The target is an acyl-CoA thioester hydrolase from Sphingomonadales.

Target sequence: MTLPDGFRFATELRVRFSEVDTQQVVFNPNYLIYADIALTEYLRAIGQPVTDPMSGDTANMYAVRSEVDFRASARFDDVLTLATRTERIGRSSFTVLIAMLRDAERIADVRMVYVNADPVARKGVPLPPRFVDQILAYETTPPERG

Starting minibinder: GIFYSYRAKKGDEEEELEIVRKDGKLFIVLTEKDGDKKTTKRKEVTEKELDEFLIKHGKNPAELVAAIKKLLNS

Every structure and binding outcome here is a prediction from a computed model, not a measurement.

## Design 1

Ser5→Leu + Tyr6→Gln + Val65→Met on the starting binder, our template: probably a large impairment. In the template, Ser5 hydrogen-bonds to target Arg65, while Tyr6 and Val65 rest against target Leu32. The mutant cannot be placed reliably on the target. Losing a small polar side chain and an aromatic ring may matter, but the effects cannot be separated.

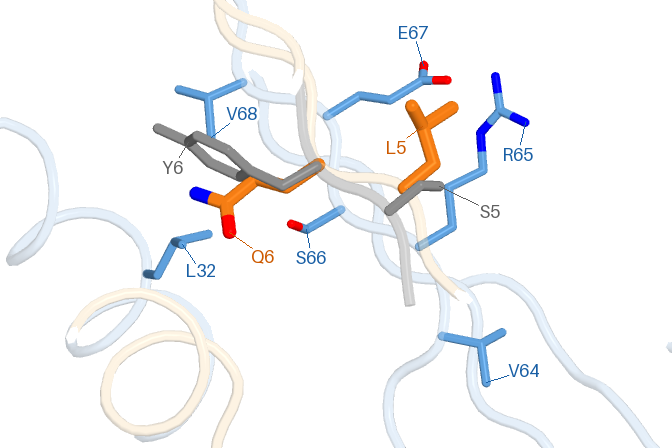
Ser5→Leu and Tyr6→Gln near target Leu32, Arg65 and Ser66, with old side chains gray, new ones orange and target residues blue. These views use one predicted model apiece and draw its polar contacts as dashes; a bond that most other predictions lack is treated as absent in the text.

## Design 2

The complex bearing Ile2→Val + Lys9→Gln + Asn60→Asp + Ala62→Arg is predicted to be far looser than the template's. Binder Arg62, on the second helix, keeps alanine's contacts with target Leu32 and Ile33 and adds Pro29. All are nonpolar, so a charge may be poorly accommodated. Binder Gln9 retains its backbone bonds, and positions 2 and 60 make no lasting contact.

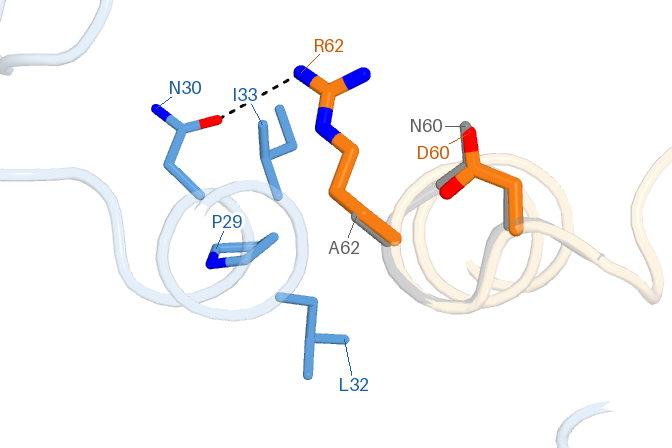
Ala62→Arg and Asn60→Asp, with target Pro29, Leu32 and Ile33.

## Design 3

Judged against the template, Lys9→Tyr + Pro61→Ile + Ala62→Tyr confers greatly diminished predicted binding. The template's Pro61 sits against target Ala63 and Met112, and no dependable arrangement emerges for the mutant. Proline often suits the start of a helix, so replacing it while enlarging its neighbor could disturb the fit.

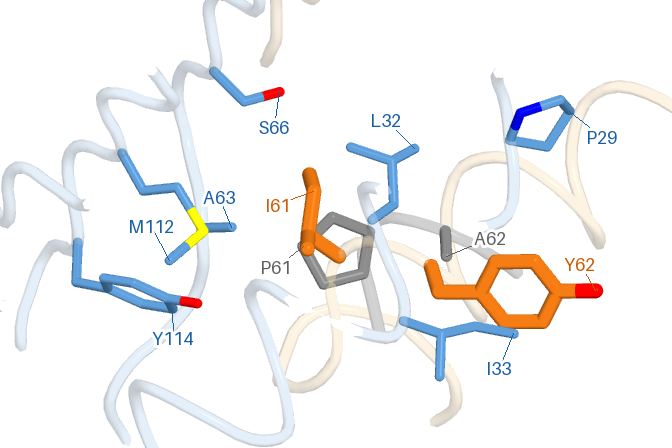
Pro61→Ile and Ala62→Tyr near target Ile33, Ala63 and Met112.

## Design 4

Consider Ser5→Arg + Tyr6→Phe + Ala8→Asp + Ala62→Arg, which is expected to worsen binding sharply. The modelled complex is too uncertain to read. Going by the template, binder Arg5 would lie near the like-charged target Arg65, while binder Asp8 and Arg62 would bring charges to nonpolar surfaces.

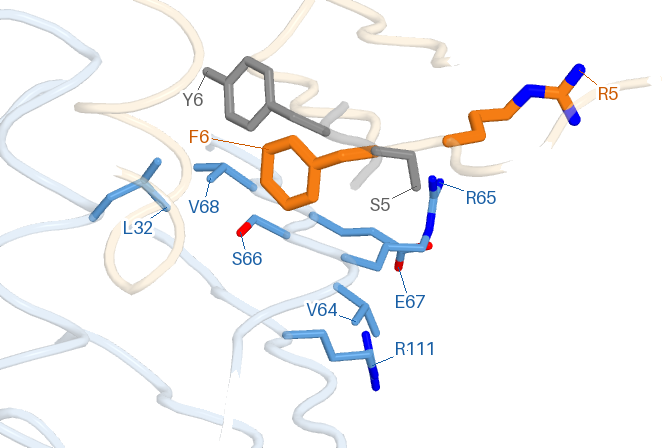
Ser5→Arg and Tyr6→Phe, laid onto the template's pose, near target Leu32 and Arg65.

## Design 5

The Phe3→Trp + Ser5→Trp + Lys59→Tyr + Val65→His variant is predicted to bind much more weakly than the template. Binder Trp5 spreads over target Arg65 and Glu67, but binder Tyr4 and Arg7 lose their packing there, suggesting that the bulky ring displaces its neighbors. In the binder's loop, Lys59 bonds to the backbone of target Ala59 and leans on Tyr62, whereas its replacement only grazes the surface.

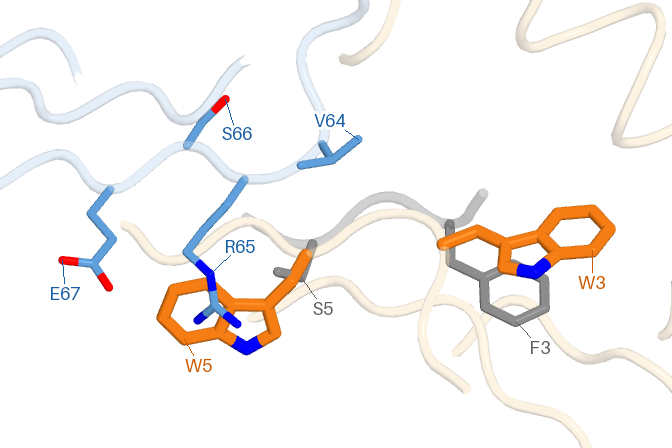
Ser5→Trp and Phe3→Trp beside target Val64, Arg65 and Glu67.

## Design 6

Here's the takeaway for Tyr4→Arg + Lys9→Phe + Lys10→Arg: predicted binding deteriorates severely. Binder Tyr4 covers target Ala63, Val64 and Arg65 and hydrogen-bonds to Ser66. Arginine trades this for a backbone bond to target Val64 and puts positive charge beside Arg65, a plausible penalty. Binder Arg10 bonds to target Asn28 instead of Ser73.

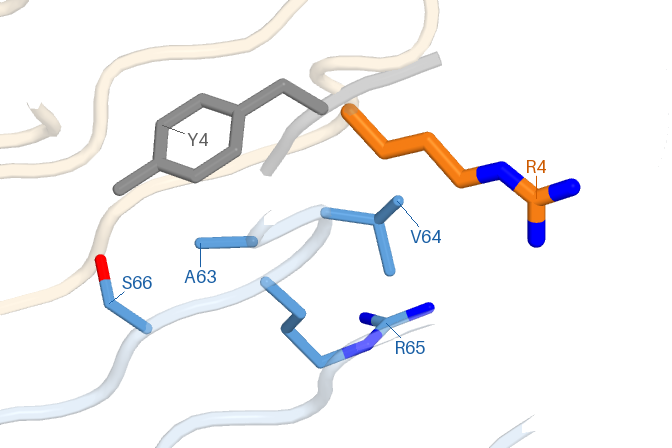
Tyr4→Arg along target Ala63 through Ser66.

## Design 7

Ile2→Lys + Ser5→Arg + Tyr6→Ile + Gly58→Ala on the template: a major predicted impairment. The model settles on no convincing placement. Template Gly58 makes a backbone bond with target Ala63, and alanine might restrict that loop. The changes to binder Ser5 and Tyr6, at the center of the paired strand, are also suspects.

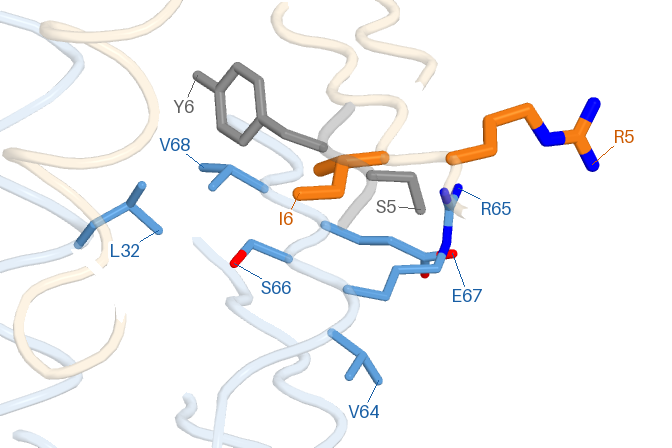
Ser5→Arg and Tyr6→Ile, laid onto the template's pose, near target Leu32, Arg65 and Ser66.

## Design 8

With Tyr6→Ser + Arg7→Leu + Ala8→Leu + Asp51→Gln, the modelled complex is likely looser than the template's. Binder Leu7 preserves the backbone pairing but cannot form arginine's salt bridges to target Glu67 and Asp69. Binder Ser6 no longer reaches target Leu32, and the bridge from Asp51 to target Arg122 disappears. New packing by binder Leu8 against target Asn28, Val68 and Phe70 apparently does not compensate.

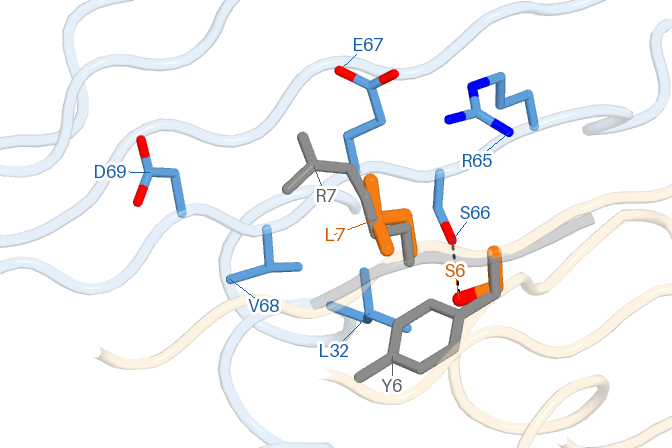
Arg7→Leu and Tyr6→Ser near target Leu32, Glu67 and Asp69.

## Design 9

Judged against the template, Lys10→Arg + Gly58→Gln + Ala62→Phe confers greatly improved predicted binding, and becomes the new template. Binder Arg10 stays against target Phe70 and now bonds to Asn28 as well as Ser73. Binder Gln58 adds packing against target Tyr62 and hydrogen bonds to Arg122 and the Ala63 backbone, although binder Asp51 loses its salt bridge.

Binder Phe62 covers target Pro29 and Ile33, where alanine meets Leu32 and Ile33. A wholly nonpolar ring may suit this patch better than arginine or tyrosine, but no mutation is tested alone, so the credit is shared.

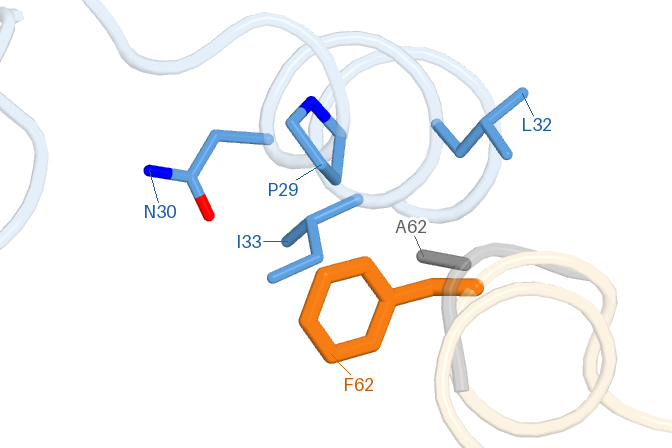
Ala62→Phe beside target Pro29, Leu32 and Ile33.

## Design 10

Consider Tyr4→Phe + Arg7→Lys + Leu54→Lys + Lys59→Tyr, which is computed to worsen binding greatly. Lacking a hydroxyl, binder Phe4 loses the bond to target Ser66 and packs only against Val64. Binder Lys7 keeps its charge yet bridges neither target Glu67 nor Asp69, and binder Tyr59 again makes only glancing contact. Even conservative substitutions can remove specific interactions.

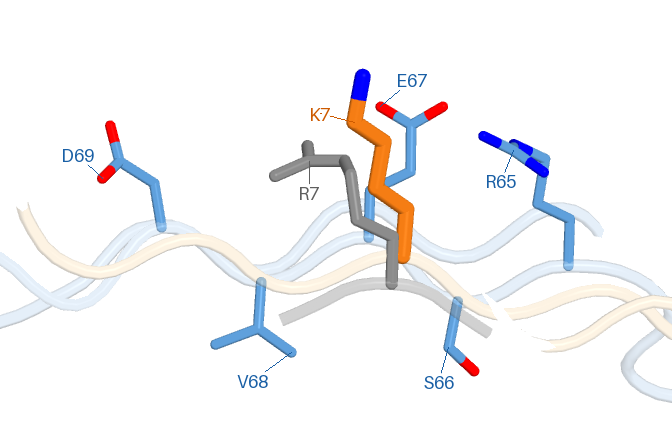
Arg7→Lys opposite target Glu67 and Asp69.

## Design 11

The Lys9→Met + Leu54→Gln + Gln58→Trp variant is expected to show far weaker binding than the template. Binder Trp58 gives up glutamine's hydrogen bonds and packing, merely brushing target Thr58 and Met61. Binder Lys59 also leaves target Tyr62, and Arg7 loses its bridge to target Asp69. Perhaps the loop cannot hold so large a ring in place.

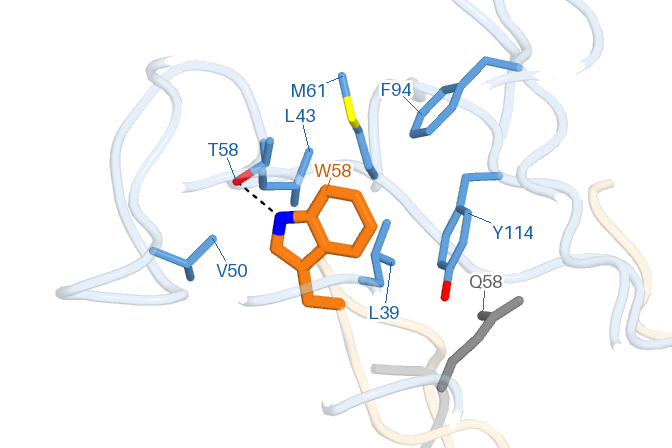
Gln58→Trp, with the old binder laid onto the new pose, near target Thr58 and Met61.

## Design 12

The takeaway for Phe3→Trp + Tyr4→Lys + Arg7→Asn + Lys9→Arg: modelled binding deteriorates steeply. Binder Trp3 gains packing against target Val64, and Arg9 forms a bridge to target Asp69. However, the broad contact of binder Tyr4 and the salt bridges of Arg7 are gone. The strands still pair, which suggests that backbone bonds need side-chain support.

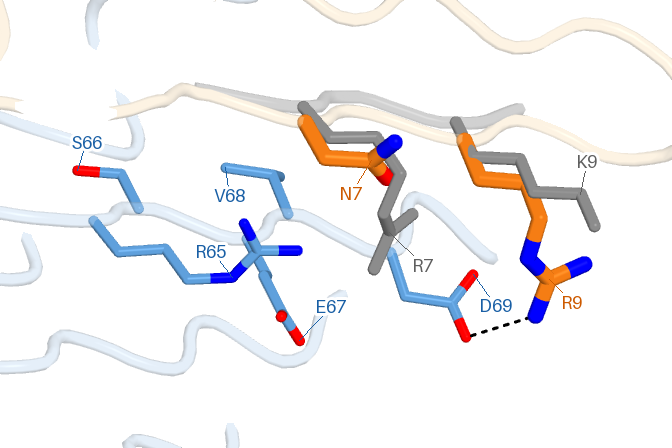
Arg7→Asn and Lys9→Arg opposite target Glu67, Val68 and Asp69.

## Design 13

Ala8→Val + Val45→Ile + Ala66→Met + Ile68→Met on the template: a probable improvement, carried forward as the new template. Binder Val8 settles against target Phe70, which alanine only skims. Binder Met66 reaches target Phe27 and Pro29 from a previously unengaged position. This added nonpolar contact is a reasonable explanation, though salt bridges also appear from binder Glu16 and Asp51 to target Arg65 and Arg122, respectively. Binder Ile45 and Met68 stay off the interface but could act indirectly.

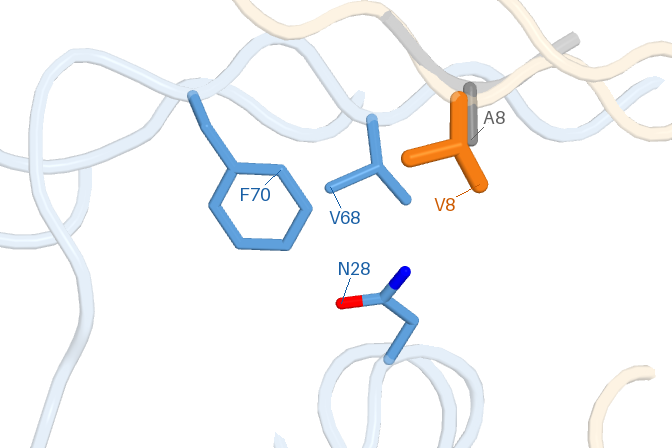
Ala8→Val near target Asn28, Val68 and Phe70.

## Design 14

The complex bearing Phe3→Ile + Ile19→Leu + Glu63→Ser is predicted to be about as tight as the template's, so the template stays. Binder position 3 hardly meets the target, and the other two make no stable contact. Binder Gln58 loses its bonds to target Ala63, possibly offset by new ones from binder Lys59 to the backbone of target Thr58 and Met61.

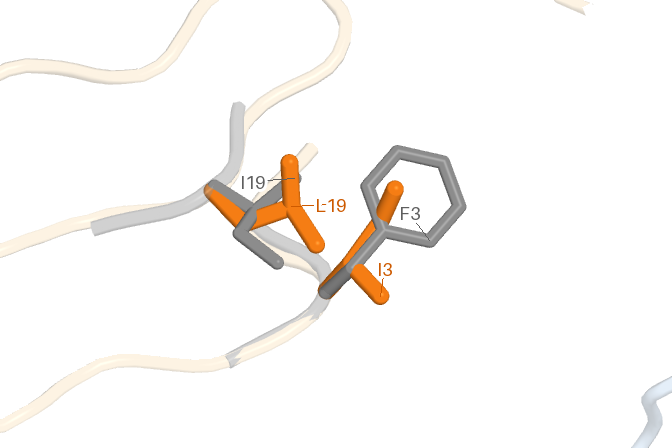
Phe3→Ile and Ile19→Leu, with no target residue near enough to draw.

## Design 15

Relative to the template, Ser5→Arg + Arg7→Tyr + Leu50→Arg + Gln58→Tyr confers diminished predicted binding. Binder Tyr7 cannot form salt bridges. Binder Arg5 takes over the one to target Glu67, but sits close to the positive Arg65. Binder Tyr58 keeps contact with target Tyr62 while losing the bonds to Ala63. Moving the charge along the strand seems an incomplete substitute.

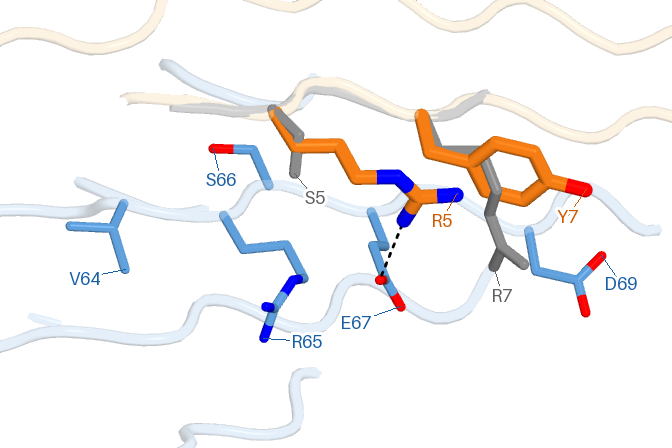
Arg7→Tyr and Ser5→Arg near target Arg65, Glu67 and Asp69.

## Design 16

Consider Val8→Met + Asp51→Tyr + Gln58→Met + Lys59→Met, which tends to worsen binding in the model. The methionines preserve packing against target Phe70 and Tyr62. What disappears is polar: the loop's hydrogen bonds to target Ala59 and Ala63, the bridge to target Arg122, and binder Arg10's bond to target Ser73. Packing alone appears not to replace them.

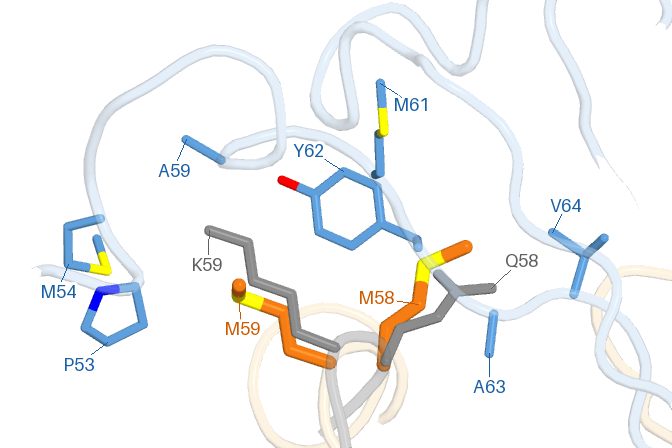
Lys59→Met and Gln58→Met near target Ala59, Tyr62 and Ala63.

## Design 17

The Phe3→Ile + Val20→Ile + Asn60→Ser variant is expected to bind on par with the template, which is retained. All three binder positions are peripheral before and after. As in Design 14, binder Gln58 releases target Ala63 while binder Lys59 gains bonds, suggesting that the loop has alternative ways to attach.

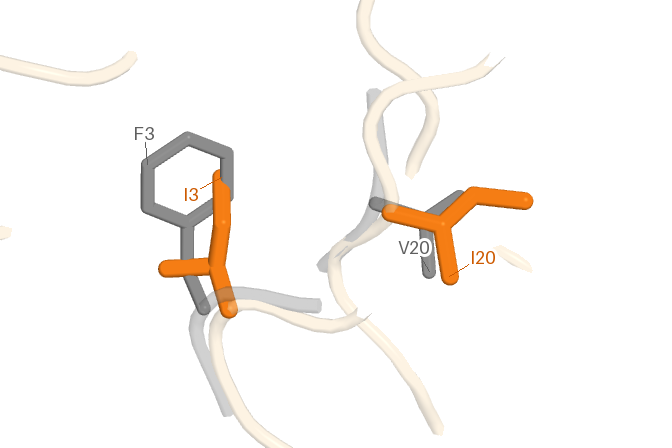
Phe3→Ile and Val20→Ile, with no target residue close enough to show.

## Design 18

Here's the takeaway for Arg10→Ser + Glu47→Arg + Asp51→Ser + Pro61→Ile: predicted binding deteriorates. Binder Ser10 still touches target Phe70 but seems too short to bond with Asn28 and Ser73, and binder Ser51 loses target Arg122. Binder Ile61 keeps proline's contacts and adds target Leu32, so the polar losses are the more visible explanation.

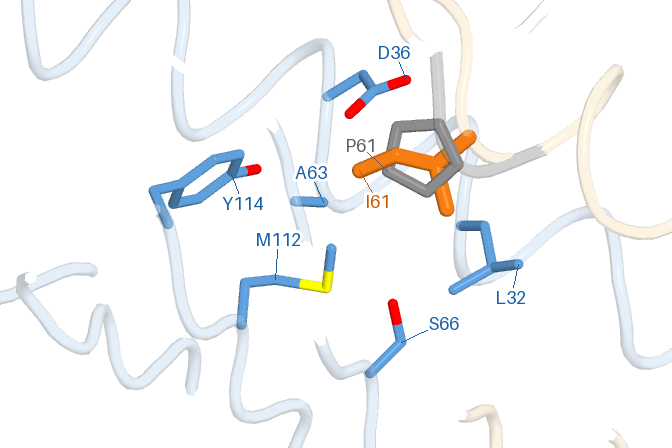
Pro61→Ile among target Leu32, Ala63 and Met112.

## Design 19

Phe3→Ile + His57→Gln + Leu64→Ala on the template: probably a severe impairment. Binder Gln57 gains a bond to the backbone of target Ala63 as binder Gln58 loses its own. The contacts do not explain so large a drop, since Designs 14 and 17 tolerate both that loss and Phe3→Ile. Shortening binder Leu64, which lies off the interface, might weaken the binder's own fold.

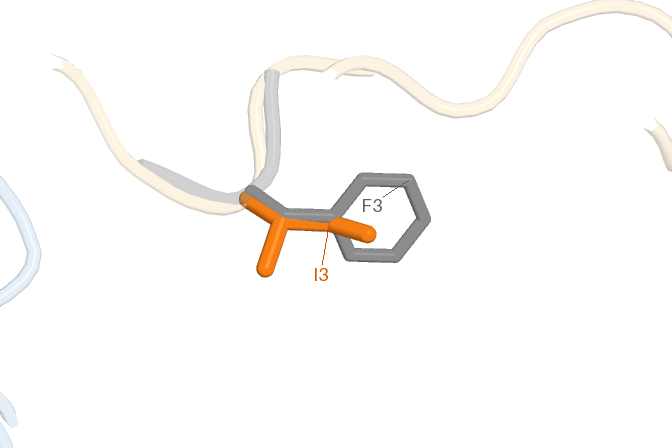
Phe3→Ile, with no target residue within drawing distance.

## What this target wants

The best overall is Design 13, predicted to bind far better than the start. It carries Ala8→Val + Lys10→Arg + Val45→Ile + Gly58→Gln + Ala62→Phe + Ala66→Met + Ile68→Met.

Final sequence: GIFYSYRVKRGDEEEELEIVRKDGKLFIVLTEKDGDKKTTKRKEITEKELDEFLIKHQKNPFELVMAMKKLLNS

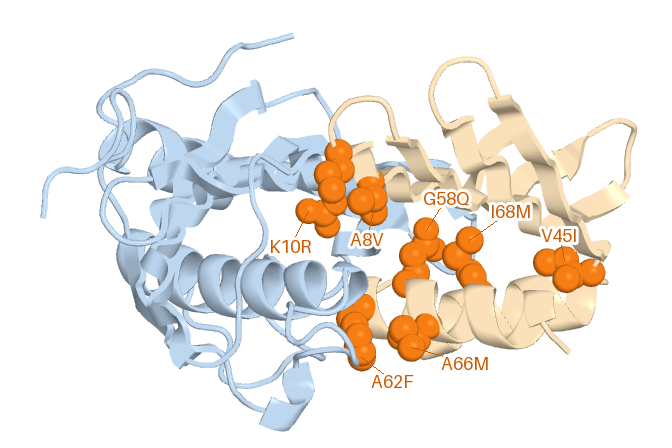
The final complex, with the target pale blue, the binder pale orange and side chains that differ from the start as orange spheres.

The predictions favor a binder strand whose positions 5, 7 and 9 pair with the target backbone from Val64 to Phe70. Along it, they favor tyrosine at 4 for packing and a bond to target Ser66, a small serine at 5, and tyrosine at 6 against target Leu32. Arginine at 7 bridges target Glu67 and Asp69, valine at 8 meets target Phe70, and arginine at 10 reaches target Asn28 and Ser73.

On the binder's second helix, the favored side chains are nonpolar: Pro61, Phe62, Val65 and Met66 cover target Phe27, Pro29, Leu32, Ile33 and Met112. In the loop, binder Gln58 and Lys59 combine packing against target Tyr62 with hydrogen bonds, while binder Asp51 complements target Arg122.

The predictions disfavor bulk at binder position 5, added positive charge near target Arg65, charges on the nonpolar patch, and loss of binder Tyr4, Arg7 or the loop's polar groups. Because the mutations always come in groups, each of these preferences remains an inference.